Designing a nanobody against a short-chain dehydrogenase

The target is a short-chain dehydrogenase from Actinomycetes. The site is a helical surface bearing glutamate and arginines, bordered by largely nonpolar strands and nearby loops. All structures and binding outcomes here come from computer prediction, not measurement.

Target sequence: MPVVMIGSAPTNLTDTVLAQLRDAGWDVAPDESGPVDAVVVDAGLAEGTVNDTAVAELLAGARRWPFHSGDAGGGAIVVVGSRDQLGSGKRAEAAAVAGALASVVRSLALELAPAQVRVNLVAPFDPSVEDVRSLLPTPVAVEDVAATVAFLADPRSSYITGQILFCCGGASLLSSLSV

Starting nanobody: QVQLVESGGGLVQAGGSLRLSCAVSGRTSSVVEIGWFRQAPGKEREFVAGITWLFGFKYVADSAKGRFTISRDNAKNSVYLQMDSLKPEDTALYYCAADVSGAGTDPGDPSDWDYWGQGTQVTVSS

The two are predicted to dock like this:
């Protein structure tokens, strides 16, 4: 029975991810002692939180989280970033942190691949925080983003690592150069 | 610059409890992690527990697992070490330390920590 841990402060998104994983037969880690099959990290960028130390804390955690070792080795790290990594005229500081998280995810994927730990990022957008339009006509729901996070945590995505997956209803195609 | 001030040390009987506090001031927005170390006379400084500042991920050394709990209060810029079931071998000078570089790979290596407090003495009588 696979075990998930939240590697950051709880958010509505991480609570939703935990609910979906529990429904799929996952257990939630009771503490940091391990072992775990997945760690989910949400820096709160979609809610407008900007912290310069988010990258350093991700690195500290990723090197210490109690994934399975030896013959049973491996796991998944799923980082929640933001579509702001593509640029934002109103949130340049958030865009900088989002871009750094995406870059570090690629670097950690390279670093942790020999241990069979996959590292991927989901980049959502929150229409309640800004007036960015999506291509899909319905508003994004937290459940849609959580399903994408849960998929990347799940072994069904076992050949996916180092990837940035925009979960934004196509908003990412409306690039930062649009007026 | 980050400043660290420890408090809460003292004399306690074996089996007792103490709560240490670390008040963090200065450029607290640059802090990545706060840790507790201890140094008994004639021994090297030993990592006890740490907590990351933003995400709150906790690490506790094997010698302290099940007995010591680290926590933080970011509104007060403080980190706490709750020490329960104290033993005479826990007697030491306890230091709070801050990592602002984020480059450290070994929390047990004191050289990976950038700022240090003056220490608070914990003495556990048998």
């Amino acid at each position: 029975m696979p075990v998930v841990m939240i590697g950051s402060a709880p958010t509505n998104l991480t609570d939703t991810v935990l609910a979906q994983l529990r429904d799929a037969g996952w257990d939630v880690a009771p503490d940091e002692s391990g072992p775990v099959d997945a760690v989910v990290v949400d820096a709160g960028l979609a809610e407008g939180t900007v912290n310069d130390t988010a990258v350093a804390e991700l690195l500290a955690g990723a090197r210490r989280w109690p994934f399975h070792s030896g013959d049973a080795g491996g796991g998944a790290i799923v980082v929640v970033g933001s579509r702001d990594q593509l640029g934002s005229g109103k949130r340049a500081e958030a865009a900088a942190v989002a871009g750094a998280l995406a870059s570090v995810v690629r670097s950690l994927a390279l670093e942790l691949a020999p241990a069979q730990v996959r590292v991927n990022l989901v980049a959502p957008f929150d229409p309640s925080v800004e007036d960015v339009r999506s291509l899909l006509p319905t508003p994004v729901a937290v459940e849609d983003v959580a399903a994408t996070v849960a998929f990347l945590a799940d072994p069904r995505s076992s050949y996916i690592t180092g990837q940035i997956l925009f979960c934004c209803g196509g908003a990412s195609l409306l690039s930062s150069l649009s007026v | 610059q980050v400043q660290l001030v420890e408090s809460g040390g003292g004399l306690v009987q074996a089996g007792g409890s103490l709560r240490l506090s670390c008040a963090v001031s200065g450029r607290t927005s640059s802090v990545v992690e706060i840790g507790w170390f201890r140094q008994a006379p004639g021994k090297e400084r030993e990592f006890v527990a740490g907590i990351t500042w933003l995400f709150g991920f906790k690490y506790v050394a094997d010698s302290a697992k099940g007995r010591f709990t680290i926590s933080r209060d970011n509104a007060k810029n403080s980190v706490y070490l709750q020490m329960d079931s104290l033993k005479p071998e826990d007697t030491a000078l306890y230091y709070c330390a801050a990592d602002v570089s984020g480059a450290g790979t070994d929390p047990g290596d004191p050289s990976d920590w950038d700022y240090w407090g003056q220490g608070t003495q914990v003495t556990v009588s048998s």

Numbering runs sequentially along each chain, with no antibody scheme. Each step makes replacements in the current lead, the best nanobody so far, and is compared with it.

What is the predicted net effect of Gly56Arg/Asp99Asn on binding? A gain, so both are carried forward. In CDR2, Gly56 only grazes target Glu57, and Arg56 grazes that residue and target Ala9. Position 99, in CDR3, has no lasting contact either way. These contacts do not explain the gain.

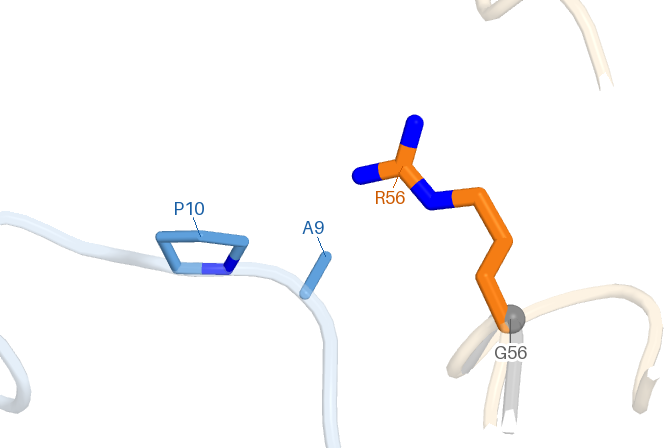
Gly56Arg near target Ala9 and Pro10, with the old side chain gray, the new one orange and target residues blue. Only one of the repeated predictions is pictured each time, with dashes for its possible hydrogen bonds; a bond that most other predictions lack is treated as absent in the text.

Is Glu33Tyr/Gly104Tyr expected to be better, worse or tied? Far worse, with no reliable bound arrangement. Glu33 in CDR1 forms a salt bridge with target Arg64, which neutral tyrosine cannot reproduce. That is a plausible cause, although added bulk at CDR3's Gly104, which makes no stable contact, may also matter.

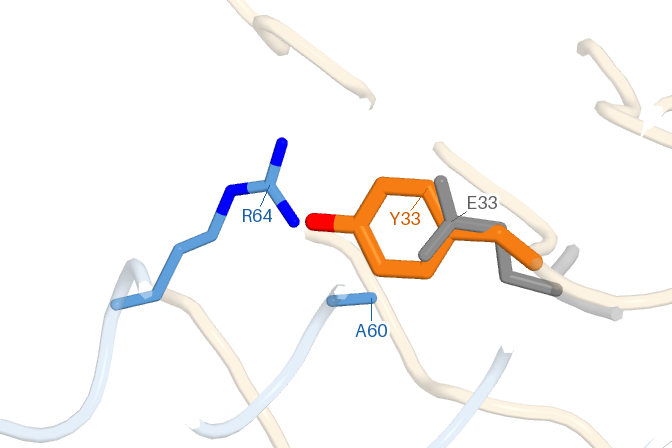
Glu33Tyr near target Ala60 and Arg64.

Would Tyr59Phe be worth keeping? Yes, predicted binding improves, and it joins the lead. Removing this CDR2 hydroxyl sacrifices a hydrogen bond to target Arg64, but the ring still lies against that arginine, and the nanobody's Phe57 now reaches target Gly7. The ring appears to matter more than the hydrogen bond.

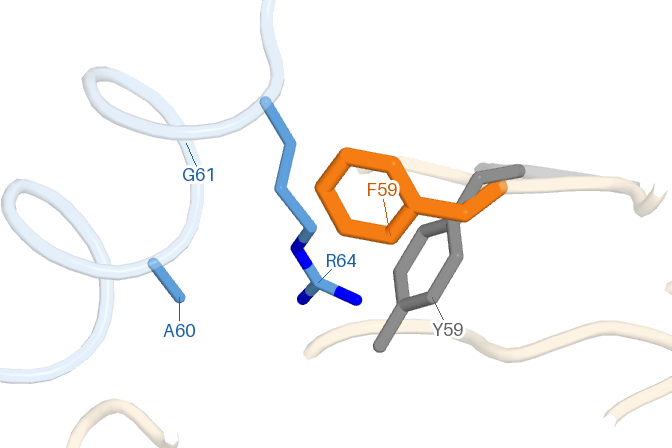
Tyr59Phe beside target Ala60, Gly61 and Arg64.

What does Val31Leu/Leu54Asp/Ala103Pro do to modelled binding? It brings a net loss, and the lead stands. Position 31 in CDR1 remains peripheral, while Pro103 in CDR3 gains contact with target Ala56, Leu59 and Ala60. In CDR2, Asp54 adds a hydrogen bond to target Thr53 but gives up leucine's packing against target Ala54 and Glu57. It also puts negative charge near that glutamate, whose backbone hydrogen bond with the nanobody's Trp53 disappears. Repulsion may outweigh the new contacts.

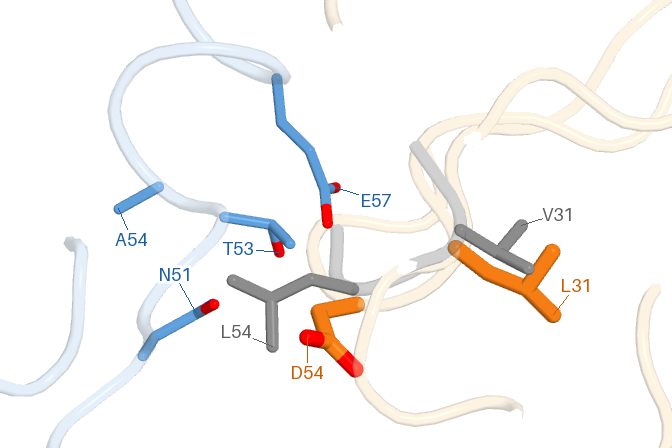
Leu54Asp and Val31Leu near target Asn51, Thr53, Ala54 and Glu57.

Does Phe55Val come out better, worse or tied? Far worse in the prediction, which finds no convincing complex. The CDR2 ring of Phe55 rests against target Ser8, Val41, Ala43, Ala54 and Glu57. Valine is also hydrophobic, but probably too short to span this largely nonpolar patch.

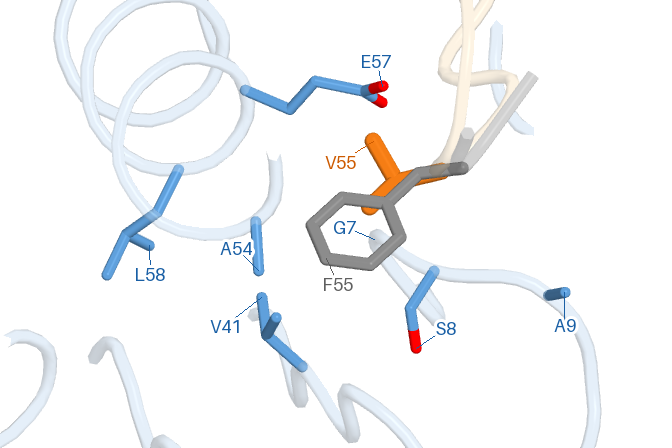
Phe55Val among target Ser8, Val41, Ala54 and Glu57.

If Phe55Trp were adopted, would it earn its place? Yes, computed binding improves, and it is kept. Tryptophan retains all of phenylalanine's contacts, including a backbone hydrogen bond with target Glu57, and adds target Ala9 and Leu58. The larger ring system seems to fill the patch more completely.

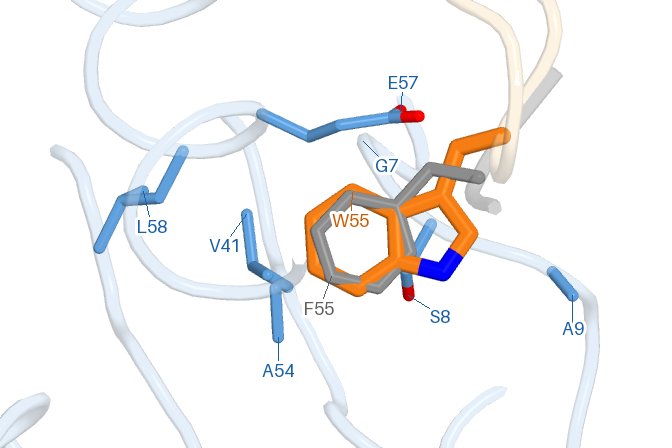
Phe55Trp among target Ala9, Val41, Glu57 and Leu58.

What net effect is predicted for Ser30Gly? Essentially none, so serine stays. Either residue at this CDR1 position just brushes target Thr53, suggesting that the side chain contributes little. The nanobody's Val32 loses its contact with that threonine at no evident cost.

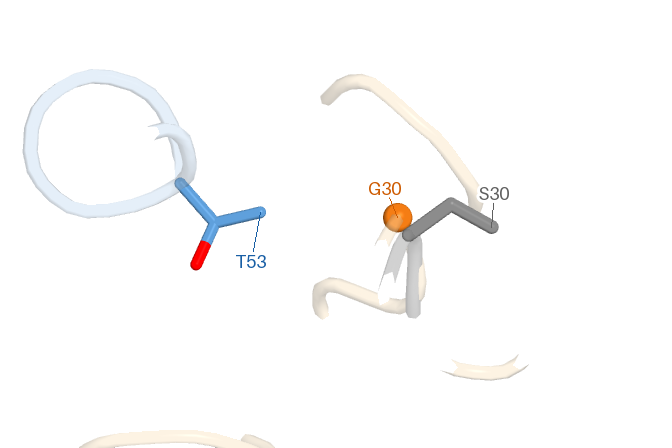
Ser30Gly near target Thr53.

Is Lys58Arg/Phe59Gly modelled as better, worse or tied? Far worse, with no dependable placement on the target. Lys58 in CDR2 only skims target Glu32, and arginine preserves its charge. Glycine strips away the ring lying against target Arg64 and loosens the backbone, making it the likelier culprit, though neither replacement is tried alone.

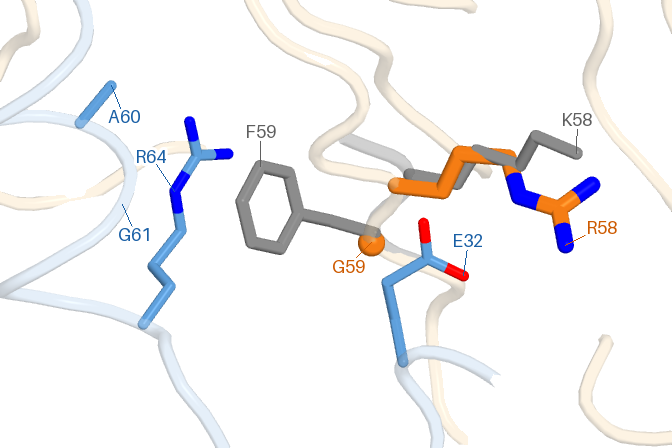
Phe59Gly and Lys58Arg overlaid on the earlier pose, near target Glu32 and Arg64.

Would Val32Gly/Ala103Val be worth adopting? No, predicted binding declines sharply, and no clear binding mode emerges. Val32 in CDR1 nestles against target Thr53, Ala56 and Glu57, with a side chain that glycine lacks. Ala103 makes a backbone hydrogen bond with target Arg63, which branched valine might disturb. Either could be responsible.

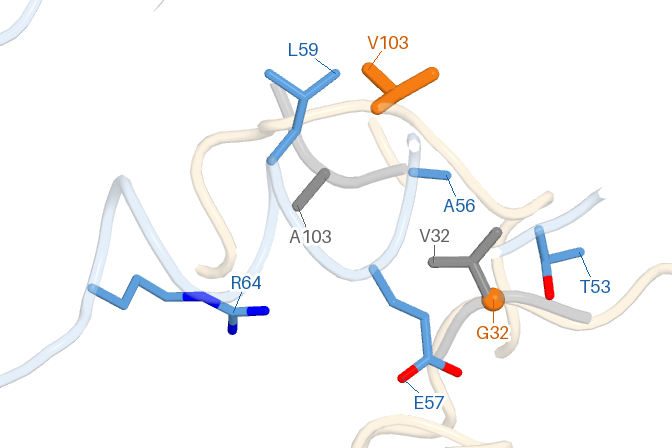
Val32Gly and Ala103Val overlaid on the earlier pose, near target Thr53, Ala56, Glu57 and Leu59.

How does Phe57Trp change expected binding overall? Hardly at all, so phenylalanine remains. Tryptophan keeps this CDR2 position's contacts with target Met5, Glu32 and Trp65 and also touches target Ile6 and Gly7. However, the nanobody's Trp55 loses target Ala9, so the changes may cancel.

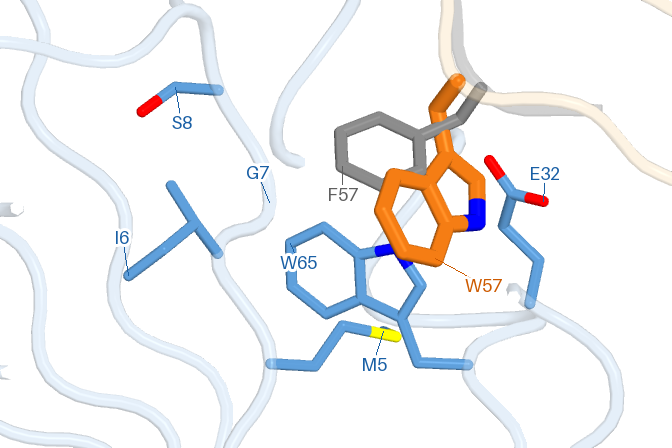
Phe57Trp beside target Met5, Ile6, Gly7, Glu32 and Trp65.

Is Val31Ala/Phe57Leu/Ala103Arg predicted to be better, worse or tied? Far worse, without a credible complex. Val31 scarcely meets the target, but Leu57 removes the aromatic ring adjoining target Met5 and Trp65. Arg103 introduces bulk and positive charge where the backbone bonds to target Arg63. Both are plausible liabilities, and their effects cannot be separated.

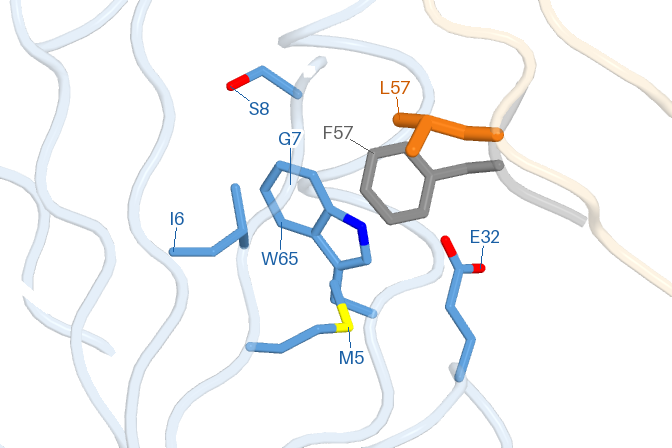
Phe57Leu beside target Met5, Glu32 and Trp65.

Is Trp55Thr/Pro107Tyr worth keeping? No, modelled binding falls steeply, leaving no trustworthy arrangement. Small, polar threonine is unlikely to cover tryptophan's patch around target Val41 and Leu58, echoing the valine result. Replacing CDR3's Pro107, which leans on target Arg64, could also reshape that loop.

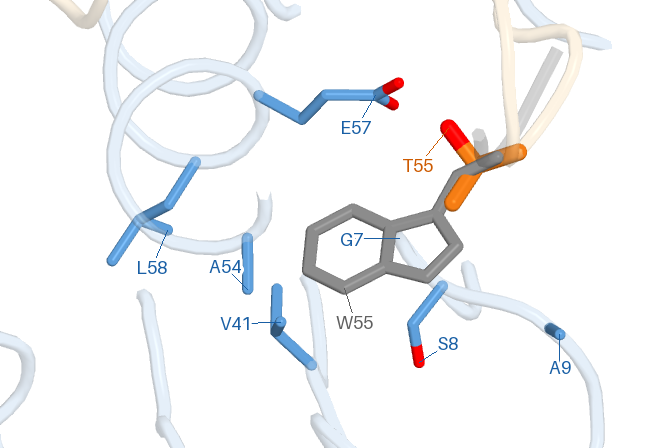
Trp55Thr overlaid on the earlier pose, among target Val41, Ala54, Glu57 and Leu58.

What is the computed net effect of Val32Asn/Phe59Gln/Ala103Gln? A large loss, with no well-defined bound position. Polar amides replace the valine against target Ala56, the ring against target Arg64 and the alanine beside target Arg63. Burying amides without hydrogen-bond partners is costly, which may explain the result without singling out one replacement.

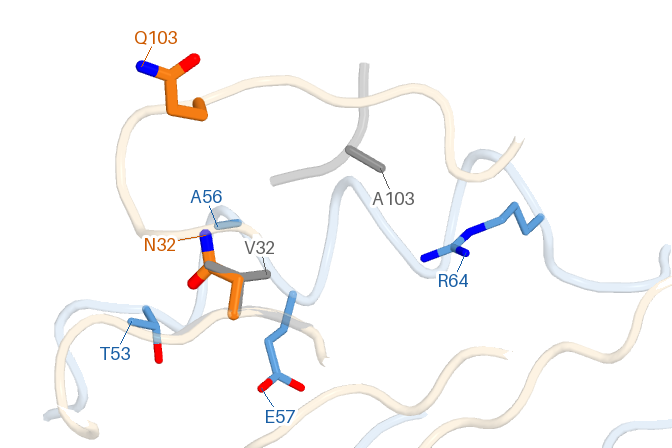
Val32Asn and Ala103Gln overlaid on the earlier pose, near target Thr53, Ala56, Glu57 and Arg64.

Is Glu33Asp/Trp55Phe/Phe59Tyr expected to be better, worse or tied? Far worse, with no reliable complex. Restoring Phe55 and Tyr59 recreates the lead from the first step, leaving Asp33 as the only difference from that design. Aspartate keeps the charge but is one carbon shorter, so it probably cannot reach target Arg64 as glutamate does.

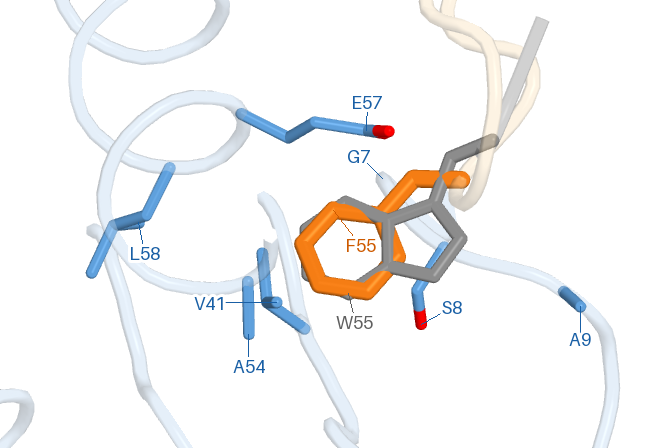
Trp55Phe among target Ala9, Val41, Glu57 and Leu58.

Would Phe59Tyr/Gly102Ala/Ala103Gly be worth keeping? Yes, predicted binding improves, and all three enter the lead. Tyr59 regains its hydrogen bond to target Arg64. In CDR3, Ala102 settles against target Leu59, whereas glycine only grazed target Ala56, and Gly103 retains the backbone bond to target Arg63. The nanobody's Gly104 gains a backbone bond to target Arg64, and its Phe57 reaches target Arg64 and Pro66, although its Val32 and Trp53 lose contacts. Since phenylalanine earlier beat tyrosine at 59, the gain may come from CDR3 or from the combination.

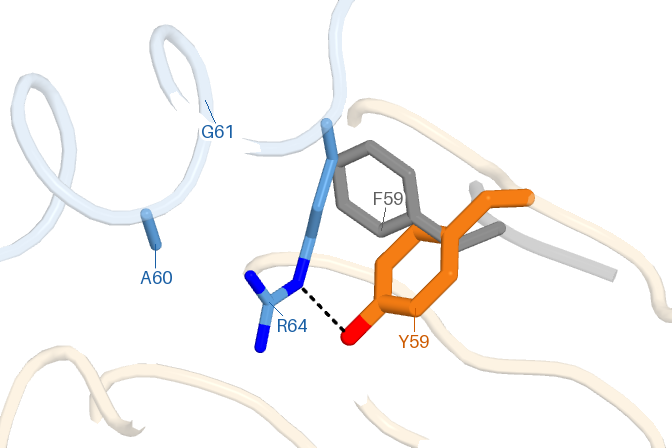
Phe59Tyr beside target Ala60, Gly61 and Arg64.

This last lead is the best design overall, differing from the start by Phe55Trp/Gly56Arg/Asp99Asn/Gly102Ala/Ala103Gly. It is predicted to bind far better than the starting nanobody, with moderate confidence in the modelled interface.

Final nanobody: QVQLVESGGGLVQAGGSLRLSCAVSGRTSSVVEIGWFRQAPGKEREFVAGITWLWRFKYVADSAKGRFTISRDNAKNSVYLQMDSLKPEDTALYYCAANVSAGGTDPGDPSDWDYWGQGTQVTVSS

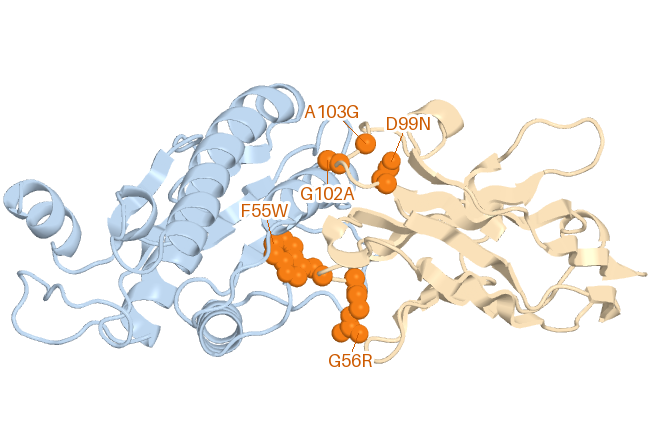
The final complex, with the target pale blue, the nanobody pale orange and side chains differing from the start as orange spheres.

The predictions favor an interface carried largely by CDR2: tryptophan at 55 over target Val41, Ala54 and Leu58, an aromatic ring at 57 beside target Met5 and Trp65, and another at 59 against target Arg64. In CDR1, they favor glutamate at 33 for the salt bridge to that arginine. More tentatively, they favor nonpolar residues at 32 and 54, and small CDR3 residues at 102 to 104 that let the backbone approach target Arg63 and Arg64. They argue against shrinking position 55 or shortening Glu33 and, on evidence from combined replacements, against removing the other rings, placing negative charge near target Glu57 or adding bulk at 103.